# Side-chain swaps in a nanobody directed at ThiS

A phenylalanine just ahead of the glycine-rich tail is the only aromatic residue at this site on the thiamine biosynthesis protein ThiS from Planctomycetota. Aliphatic and charged residues on strands, loops and a helix make up most of the remainder. The structures and binding effects described here may be plausible, but all are computed rather than measured.

Target sequence: MLSLTINGKKREFAAGLIKATLSSLLDELGINHATIVAEVDGEIIKRQDFDETKLSSGQRIELVRFVGGG

Starting nanobody sequence: QLQLQESGPGLVKPSETLSLTCTVSGGSVTNSFVVWSWIRQPPGKGLEWIGHIYYKGDTEYNPSLENRVTISVDTSKNQFSLKLSSVTAADTAVYYCARVNPRKDGEDGYDYRGQGTLVTVSS

Backbone model:
Amino acid sequence: MLSLTINGKKREFAAGLIKATLSSLLDELGINHATIVAEVDGEIIKRQDFDETKLSSGQRIELVRFVGGG
Amino acid sequence: QLQLQESGPGLVKPSETLSLTCTVSGGSVTNSFVVWSWIRQPPGKGLEWIGHIYYKGDTEYNPSLENRVTISVDTSKNQFSLKLSSVTAADTAVYYCARVNPRKDGEDGYDYRGQGTLVTVSS
Repeated sequence: MLSLTINGKKREFAAGLIKATLSSLLDELGINHATIVAEVDGEIIKRQDFDETKLSSGQRIELVRFVGGG
Repeated sequence: QLQLQESGPGLVKPSETLSLTCTVSGGSVTNSFVVWSWIRQPPGKGLEWIGHIYYKGDTEYNPSLENRVTISVDTSKNQFSLKLSSVTAADTAVYYCARVNPRKDGEDGYDYRGQGTLVTVSS
């Protein structure tokens, strides 16, 4: 069970549905990686690091979609 | 209060390089909580994202433009810049520099945007 706060809302994910990376979270949410800027626990994560950014329960994630991306 | 101001030539010849600078005042280009962006709007069309530069200097570009785009930062002048090489008439647009703050909602995902500068590509 992975529990995260995403854009101020708590979300829970079964461990088997996510590899516990930022990429896998975005895939689960149906979000195109190229259309957002992401912050994990106060640190901006560039898109090329999404695959290697591991997530843990209790983290705060901010996602903002920007127009024209993609 | 943060302000962004674009500067650079308004007329560029085909095949040459479009070069613009964004001057940031009331804040720092090294702010680690934000991302600095270039966007453009061709006449009669929607906004197109060109690229981002992160506070550590890493860049990310729109794949449709990436082979022609360089974005850089000059921390001593508190500026970030755009170079778009090999321009054609399709690159005629209003160019904006902008900021993305993941903790704030802004217009179109940008919480601050310059007033824009028209760049016309013409012989």

Numbering is sequential along each chain and follows no antibody scheme. All swaps are in the binder and are made on the parent, the best design so far.

## 1. V100->L and R103->K

In CDR3, V100 rests against target V37, and R103 forms a salt bridge with target E39. In the variant with both swaps, the predicted hold on the target is stronger, and this design becomes the parent.

L100 reaches target V64 and F66 as well as V37. K103 keeps the salt bridge and adds contact with target E62, while binder E60 stops packing against target R47. The longer leucine may fill the hydrophobic patch better, although either swap could account for the gain.

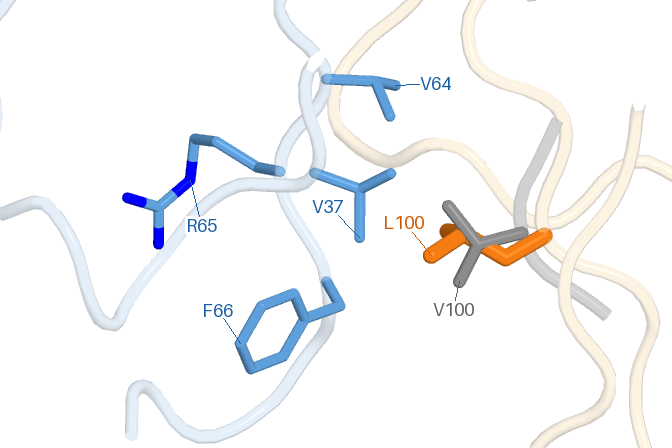
V100->L beside target V37, V64, R65 and F66, with the old side chain gray, the new one orange and target residues blue. Throughout, dashed lines are the polar contacts of just the one model drawn; the text follows the consensus of the predictions, so the two can differ.

## 2. N101->T and E107->Y

These CDR3 residues only graze the target, N101 at V64 and E107 at R65. Our model suggests that the swaps hinder recognition, so the parent stays.

T101 remains marginal, and Y107 finds no lasting partner. Removing a negative charge near target R65 may matter, but the contacts offer little explanation.

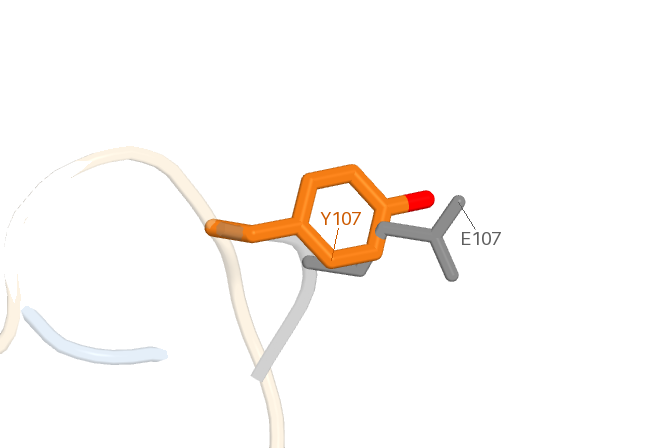
E107->Y, with no target residue near enough to draw.

## 3. G109->L and Y110->E

In CDR3, G109 makes a backbone-to-backbone hydrogen bond with target R65, and Y110 lies against target F66. After these swaps, the binder is predicted to hold on far more loosely than the parent, which is retained.

No reliable bound structure emerges. Leucine could crowd the backbone pairing, and glutamate would put a charge against a nonpolar ring.

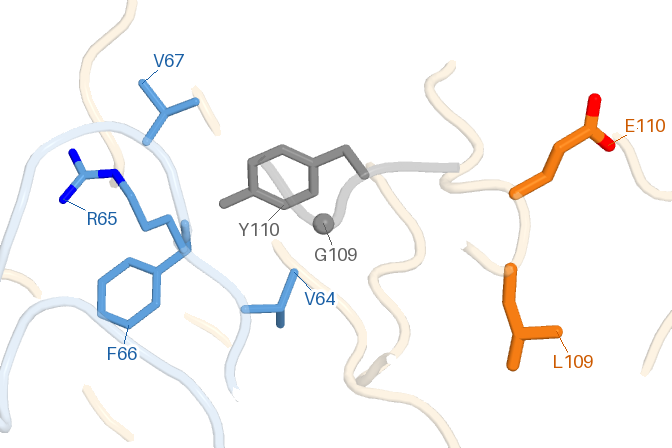
G109->L and Y110->E overlaid on the parent's pose, with target V64, R65, F66 and V67.

## 4. F33->L and G109->A

F33 in CDR1 brushes target G42 and I44, while G109 pairs with the backbone of target R65. Swap in leucine and alanine, and the nanobody ends up a far weaker binder in the model. The parent stands.

The variant cannot be placed with confidence. Even a methyl group may be too much where the backbones meet, though this pair does not isolate G109->A.

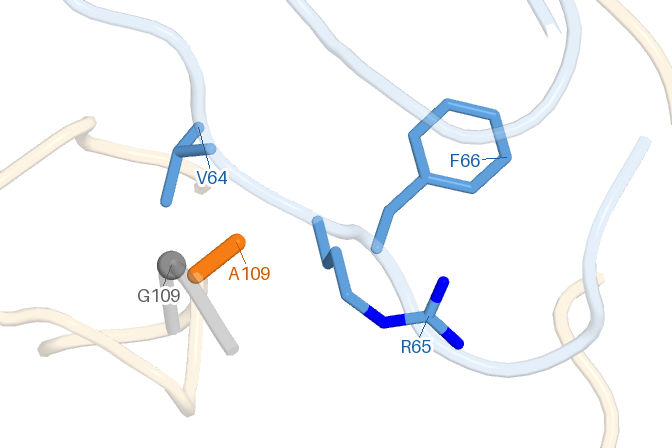
G109->A overlaid on the parent's pose, with target V64, R65 and F66.

## 5. K103->Y and Y110->W

Binder K103 bridges to target E39 and touches E62, and Y110 contacts target F66. These swaps are expected to weaken the complex greatly, and neither is kept.

The binding geometry is uncertain. Tyrosine cannot supply the positive charge that suits the two glutamates, and tryptophan may be too bulky beside target F66.

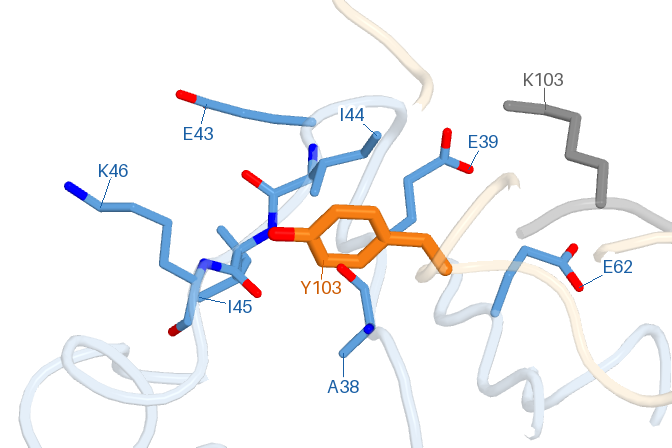
K103->Y overlaid on the parent's pose, with target residues including E39, I44 and E62.

## 6. Y54->Q and D58->Q

In CDR2, Y54 lies against target I44 and K46, and D58 forms a salt bridge with that lysine. In the double-glutamine variant, the computed hold is far weaker, leaving the parent in place.

The model settles on no dependable arrangement. Glutamine offers neither a broad ring nor a negative charge, so both kinds of support for target K46 are probably lost.

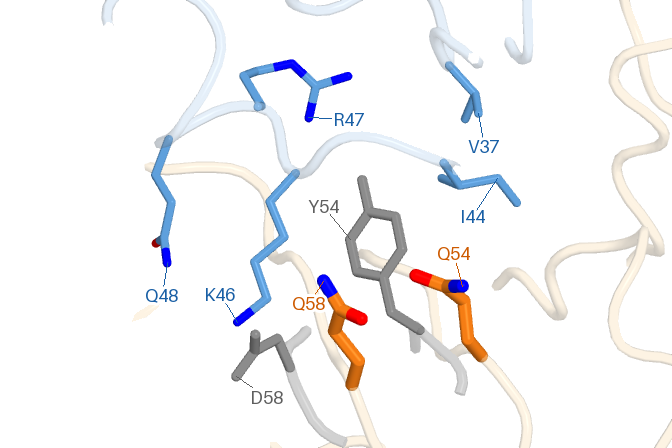
Y54->Q and D58->Q with target V37, I44, K46, R47 and Q48.

## 7. E60->D and Y110->K

E60 in CDR2 hydrogen-bonds to the backbone of target R47, and Y110 meets target F66. Our model suggests that this pair severely hinders recognition, and it is dropped.

The new contacts cannot be assigned reliably. Aspartate may be too short for the hydrogen bond, and lysine gives up the aromatic packing.

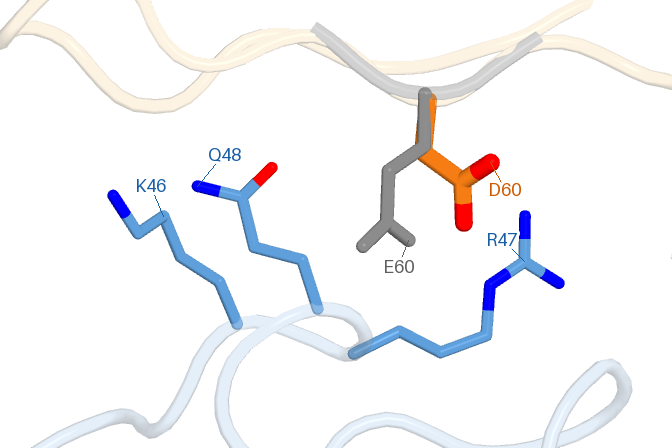
E60->D overlaid on the parent's pose, with target K46, R47 and Q48.

## 8. L100->I and K104->L

Binder L100 spans target V37, V64 and F66, whereas K104, also in CDR3, only skims V64. After the swaps, the modelled grip is far looser than the parent's, so neither carries forward.

No trustworthy placement is found. Isoleucine branches closer to the backbone and may fit the patch less well, but losing the lysine could also contribute.

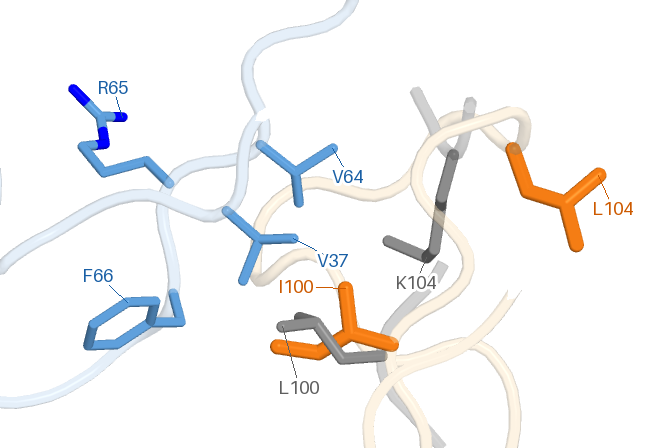
L100->I and K104->L with target V37, V64, R65 and F66.

## 9. P102->V and K103->R

P102 in CDR3 sits against target E39 and I44, and K103 engages target E39 and E62. With valine and arginine swapped in, the nanobody ends up a weaker predicted binder. The parent remains.

V102 adds contacts with target V37 and V64, while R103 keeps the salt bridge but not the contact with target E62. Elsewhere, binder V35 leaves target I44, and binder E60 settles against target K46 and R47. Proline's restraint on the loop may be worth more than the added packing.

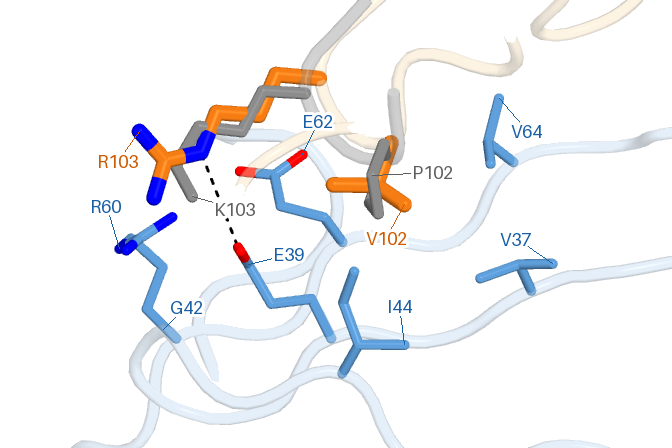
P102->V and K103->R with target residues including V37, E39, I44, E62 and V64.

## 10. F33->R and P102->D

Binder F33 lightly touches target G42 and I44, and P102 abuts target E39 and I44. The pair is expected to weaken the complex substantially and is set aside.

The bound orientation is unresolved. Aspartate would remove proline's rigidity and place a negative charge beside target E39, while arginine's own effect cannot be separated out.

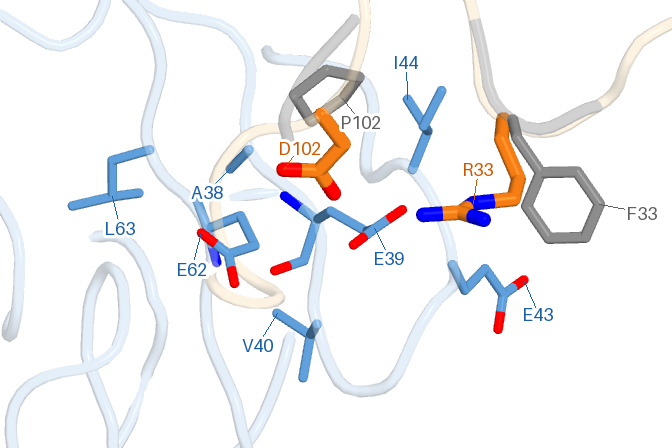
P102->D and F33->R overlaid on the parent's pose, with target residues including E39, E43, I44 and E62.

## 11. F33->L and D105->R

Binder F33 makes glancing contact with target G42 and I44, and D105 in CDR3 has no consistent partner. In this variant, the predicted hold is far stronger, and it becomes the parent.

R105 forms a salt bridge with target E62, lies against target N7 and hydrogen-bonds to its backbone. L33 stays peripheral, and binder E60 regains packing against target R47. The contacts point to the charge reversal, which replaces likely repulsion with attraction, although it is not tested alone. Because L33 is tolerated here, G109->A is the likelier cause of the loss in design 4.

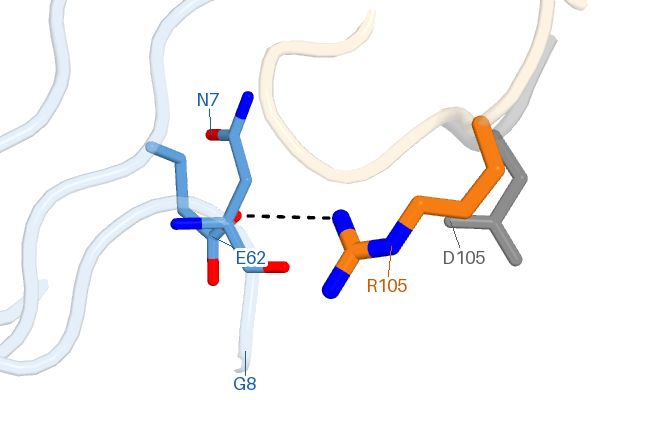
D105->R with target N7, G8 and E62.

## 12. P102->I and R105->S

Binder P102 contacts target E39 and I44, while R105 links target N7 and E62. Our model suggests that these swaps strongly impair recognition, so the parent is kept.

There is no convincing model of the complex. Serine lacks arginine's reach and charge, and isoleucine may alter the shape of the loop.

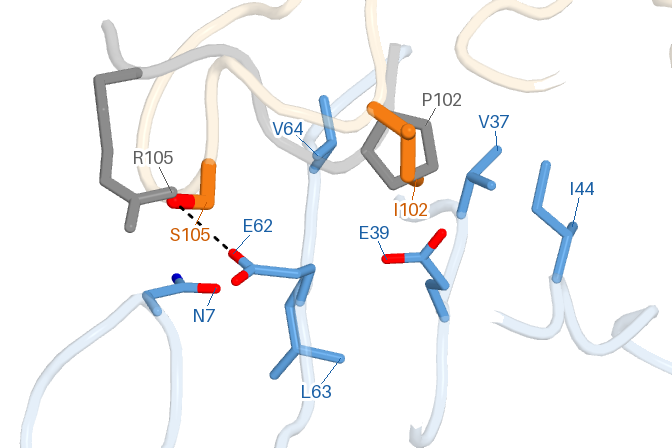
P102->I and R105->S with target residues including N7, E39, I44 and E62.

## 13. L100->I and E107->F

Binder L100 covers target V37, V64 and F66, and E107 just reaches target R65. After these swaps, the binder is predicted to hold on more loosely than the parent, which stays.

I100 loses target V64, and F107 makes no stable contact. The hydrogen bonds from R105 to target N7 and from G109 to target R65 disappear, as does the contact of K103 with target E62. Framework residues L47 and W49 gain contacts along the target's tail, V67 to G69, but these apparently do not offset a less well seated CDR3.

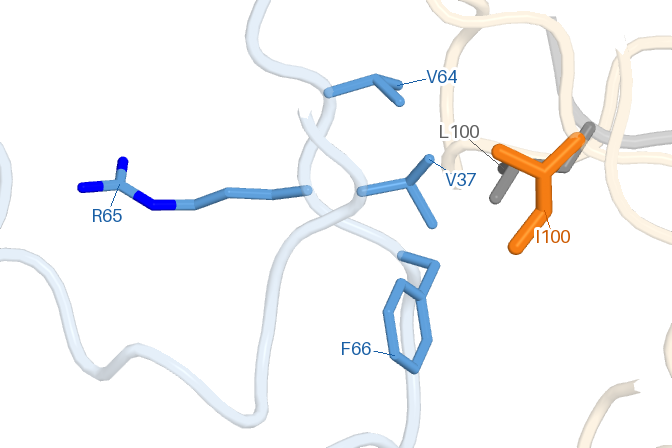
L100->I with target V37, V64, R65 and F66.

## 14. K104->W and R105->L

Binder K104 grazes target V64, and R105 bonds with target N7 and E62. Swap in the two hydrophobic residues, and computed binding ends up far weaker. Neither is adopted.

W104 is as marginal as the lysine was, while L105 has no persistent contact. Losing arginine's salt bridge and hydrogen bond is the likeliest cause.

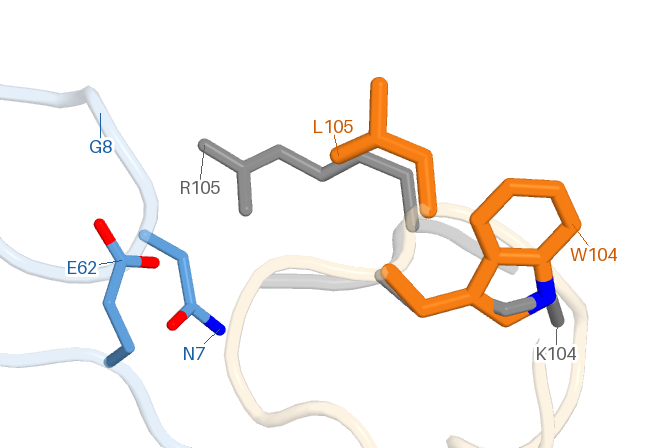
R105->L and K104->W with target N7, G8 and E62.

## 15. L33->R and K103->R

Binder L33 sits at the fringe of target E39, G42 and I44, and K103 engages target E39 and E62. The swaps are expected to strengthen the complex, and this design becomes the parent.

R33 forms a salt bridge with target E39, rests on target G42 and hydrogen-bonds to its backbone. R103 reproduces the lysine's contacts, so the gain plausibly comes from R33. This also casts suspicion on P102->D in design 10.

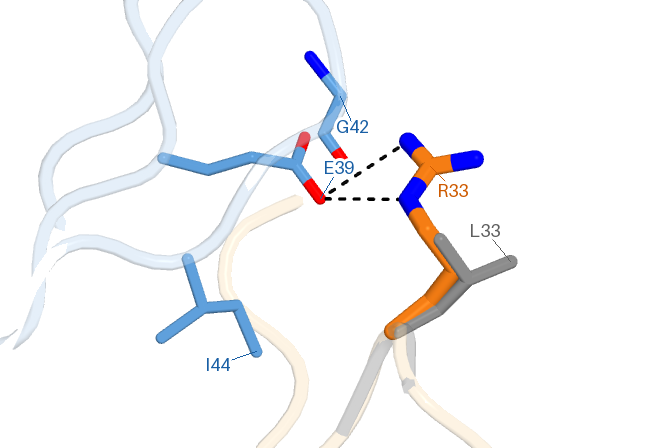
L33->R with target E39, G42 and I44.

## 16. P102->F and R105->H

Binder P102 lies against target E39 and I44, and R105 holds target N7 and E62. In this variant, the modelled hold is far weaker, and the parent is unchanged.

F102 additionally touches target V37, A38, E62 and V64, but binder R33 loses target G42 and binder V35 loses target I44. H105 makes only a hydrogen bond to target E62. The large ring may push CDR1 away, while the mostly neutral histidine is probably a poor substitute for arginine.

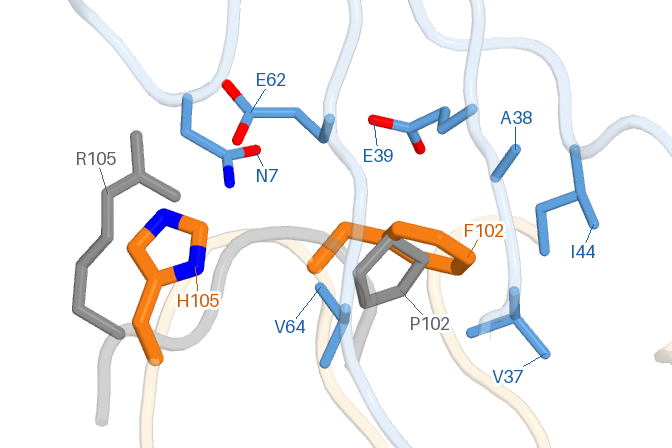
P102->F and R105->H with target residues including N7, V37, E39, I44 and E62.

## 17. D58->A and L100->Y

Binder D58 pairs with target K46, and L100 nestles among target V37, V64 and F66. Our model suggests that the swaps greatly hinder recognition, and both are discarded.

The variant has no well-defined placement. Alanine cannot form the salt bridge, and tyrosine may overfill the hydrophobic patch.

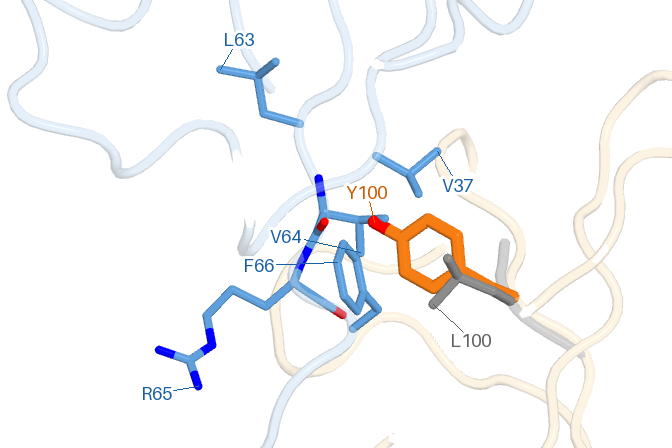
L100->Y overlaid on the parent's pose, with target V37, L63, V64, R65 and F66.

## 18. S32->T and D108->S

S32 in CDR1 brushes target I44, and D108 in CDR3 skims target V64 and R65. After the swaps, the binder is predicted to hold on about as tightly as the parent, which is retained.

T32 stays marginal, and S108 has no lasting contact. Binder R33 loses its contacts with target G42, and G109 loses its hydrogen bond to target R65. The contacts do not explain why these losses carry no clear cost.

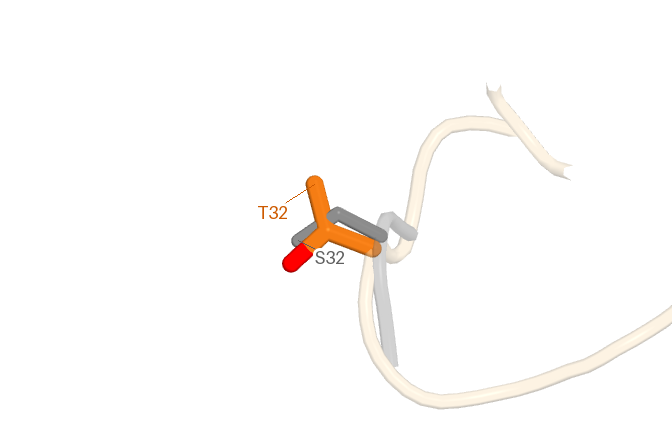
S32->T, with no target residue near enough to draw.

## The resulting design and the target's preferences

Design 15 is the best overall, with a confidently modelled interface and far better predicted binding than the start. It differs from the start by F33->R, V100->L and D105->R, with position 103 back at arginine.

Final sequence: QLQLQESGPGLVKPSETLSLTCTVSGGSVTNSRVVWSWIRQPPGKGLEWIGHIYYKGDTEYNPSLENRVTISVDTSKNQFSLKLSSVTAADTAVYYCARLNPRKRGEDGYDYRGQGTLVTVSS

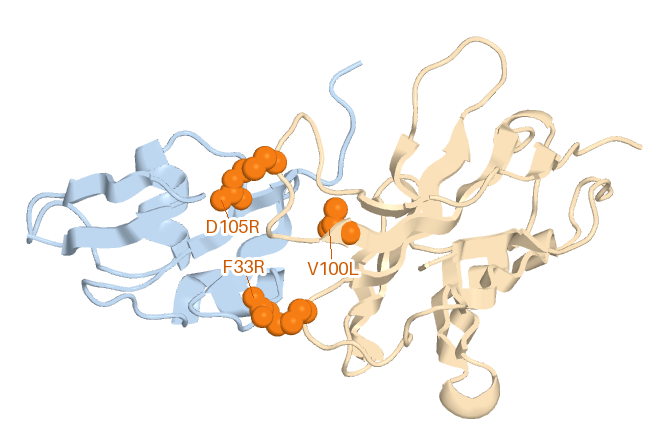
The whole final complex, with the target pale blue, the binder pale orange and side chains that differ from the start as orange spheres.

The predictions favor long, positively charged side chains facing target E39 and E62: arginine at binder positions 33 and 105, where it also reaches the target backbone, and arginine or lysine at 103. Against target V37, V64 and F66, they favor leucine at binder position 100, with binder Y110, W49 and H52 also gathered around the phenylalanine. Target I44 is met by binder V35 and Y54, target K46 by binder Y54 and the acidic D58, and the backbone of target R47 by binder E60. Proline at 102 and glycine at 109 appear to keep CDR3 in a shape that fits.

The predictions argue against shortening or neutralizing binder R105, adding a side chain at 109, replacing P102 or Y110, putting isoleucine or tyrosine at 100, and removing the charge at 58. Because the swaps come in pairs, each of these preferences is an inference. Overall, matched charges and well-fitted hydrophobic side chains fare better in the model than added bulk.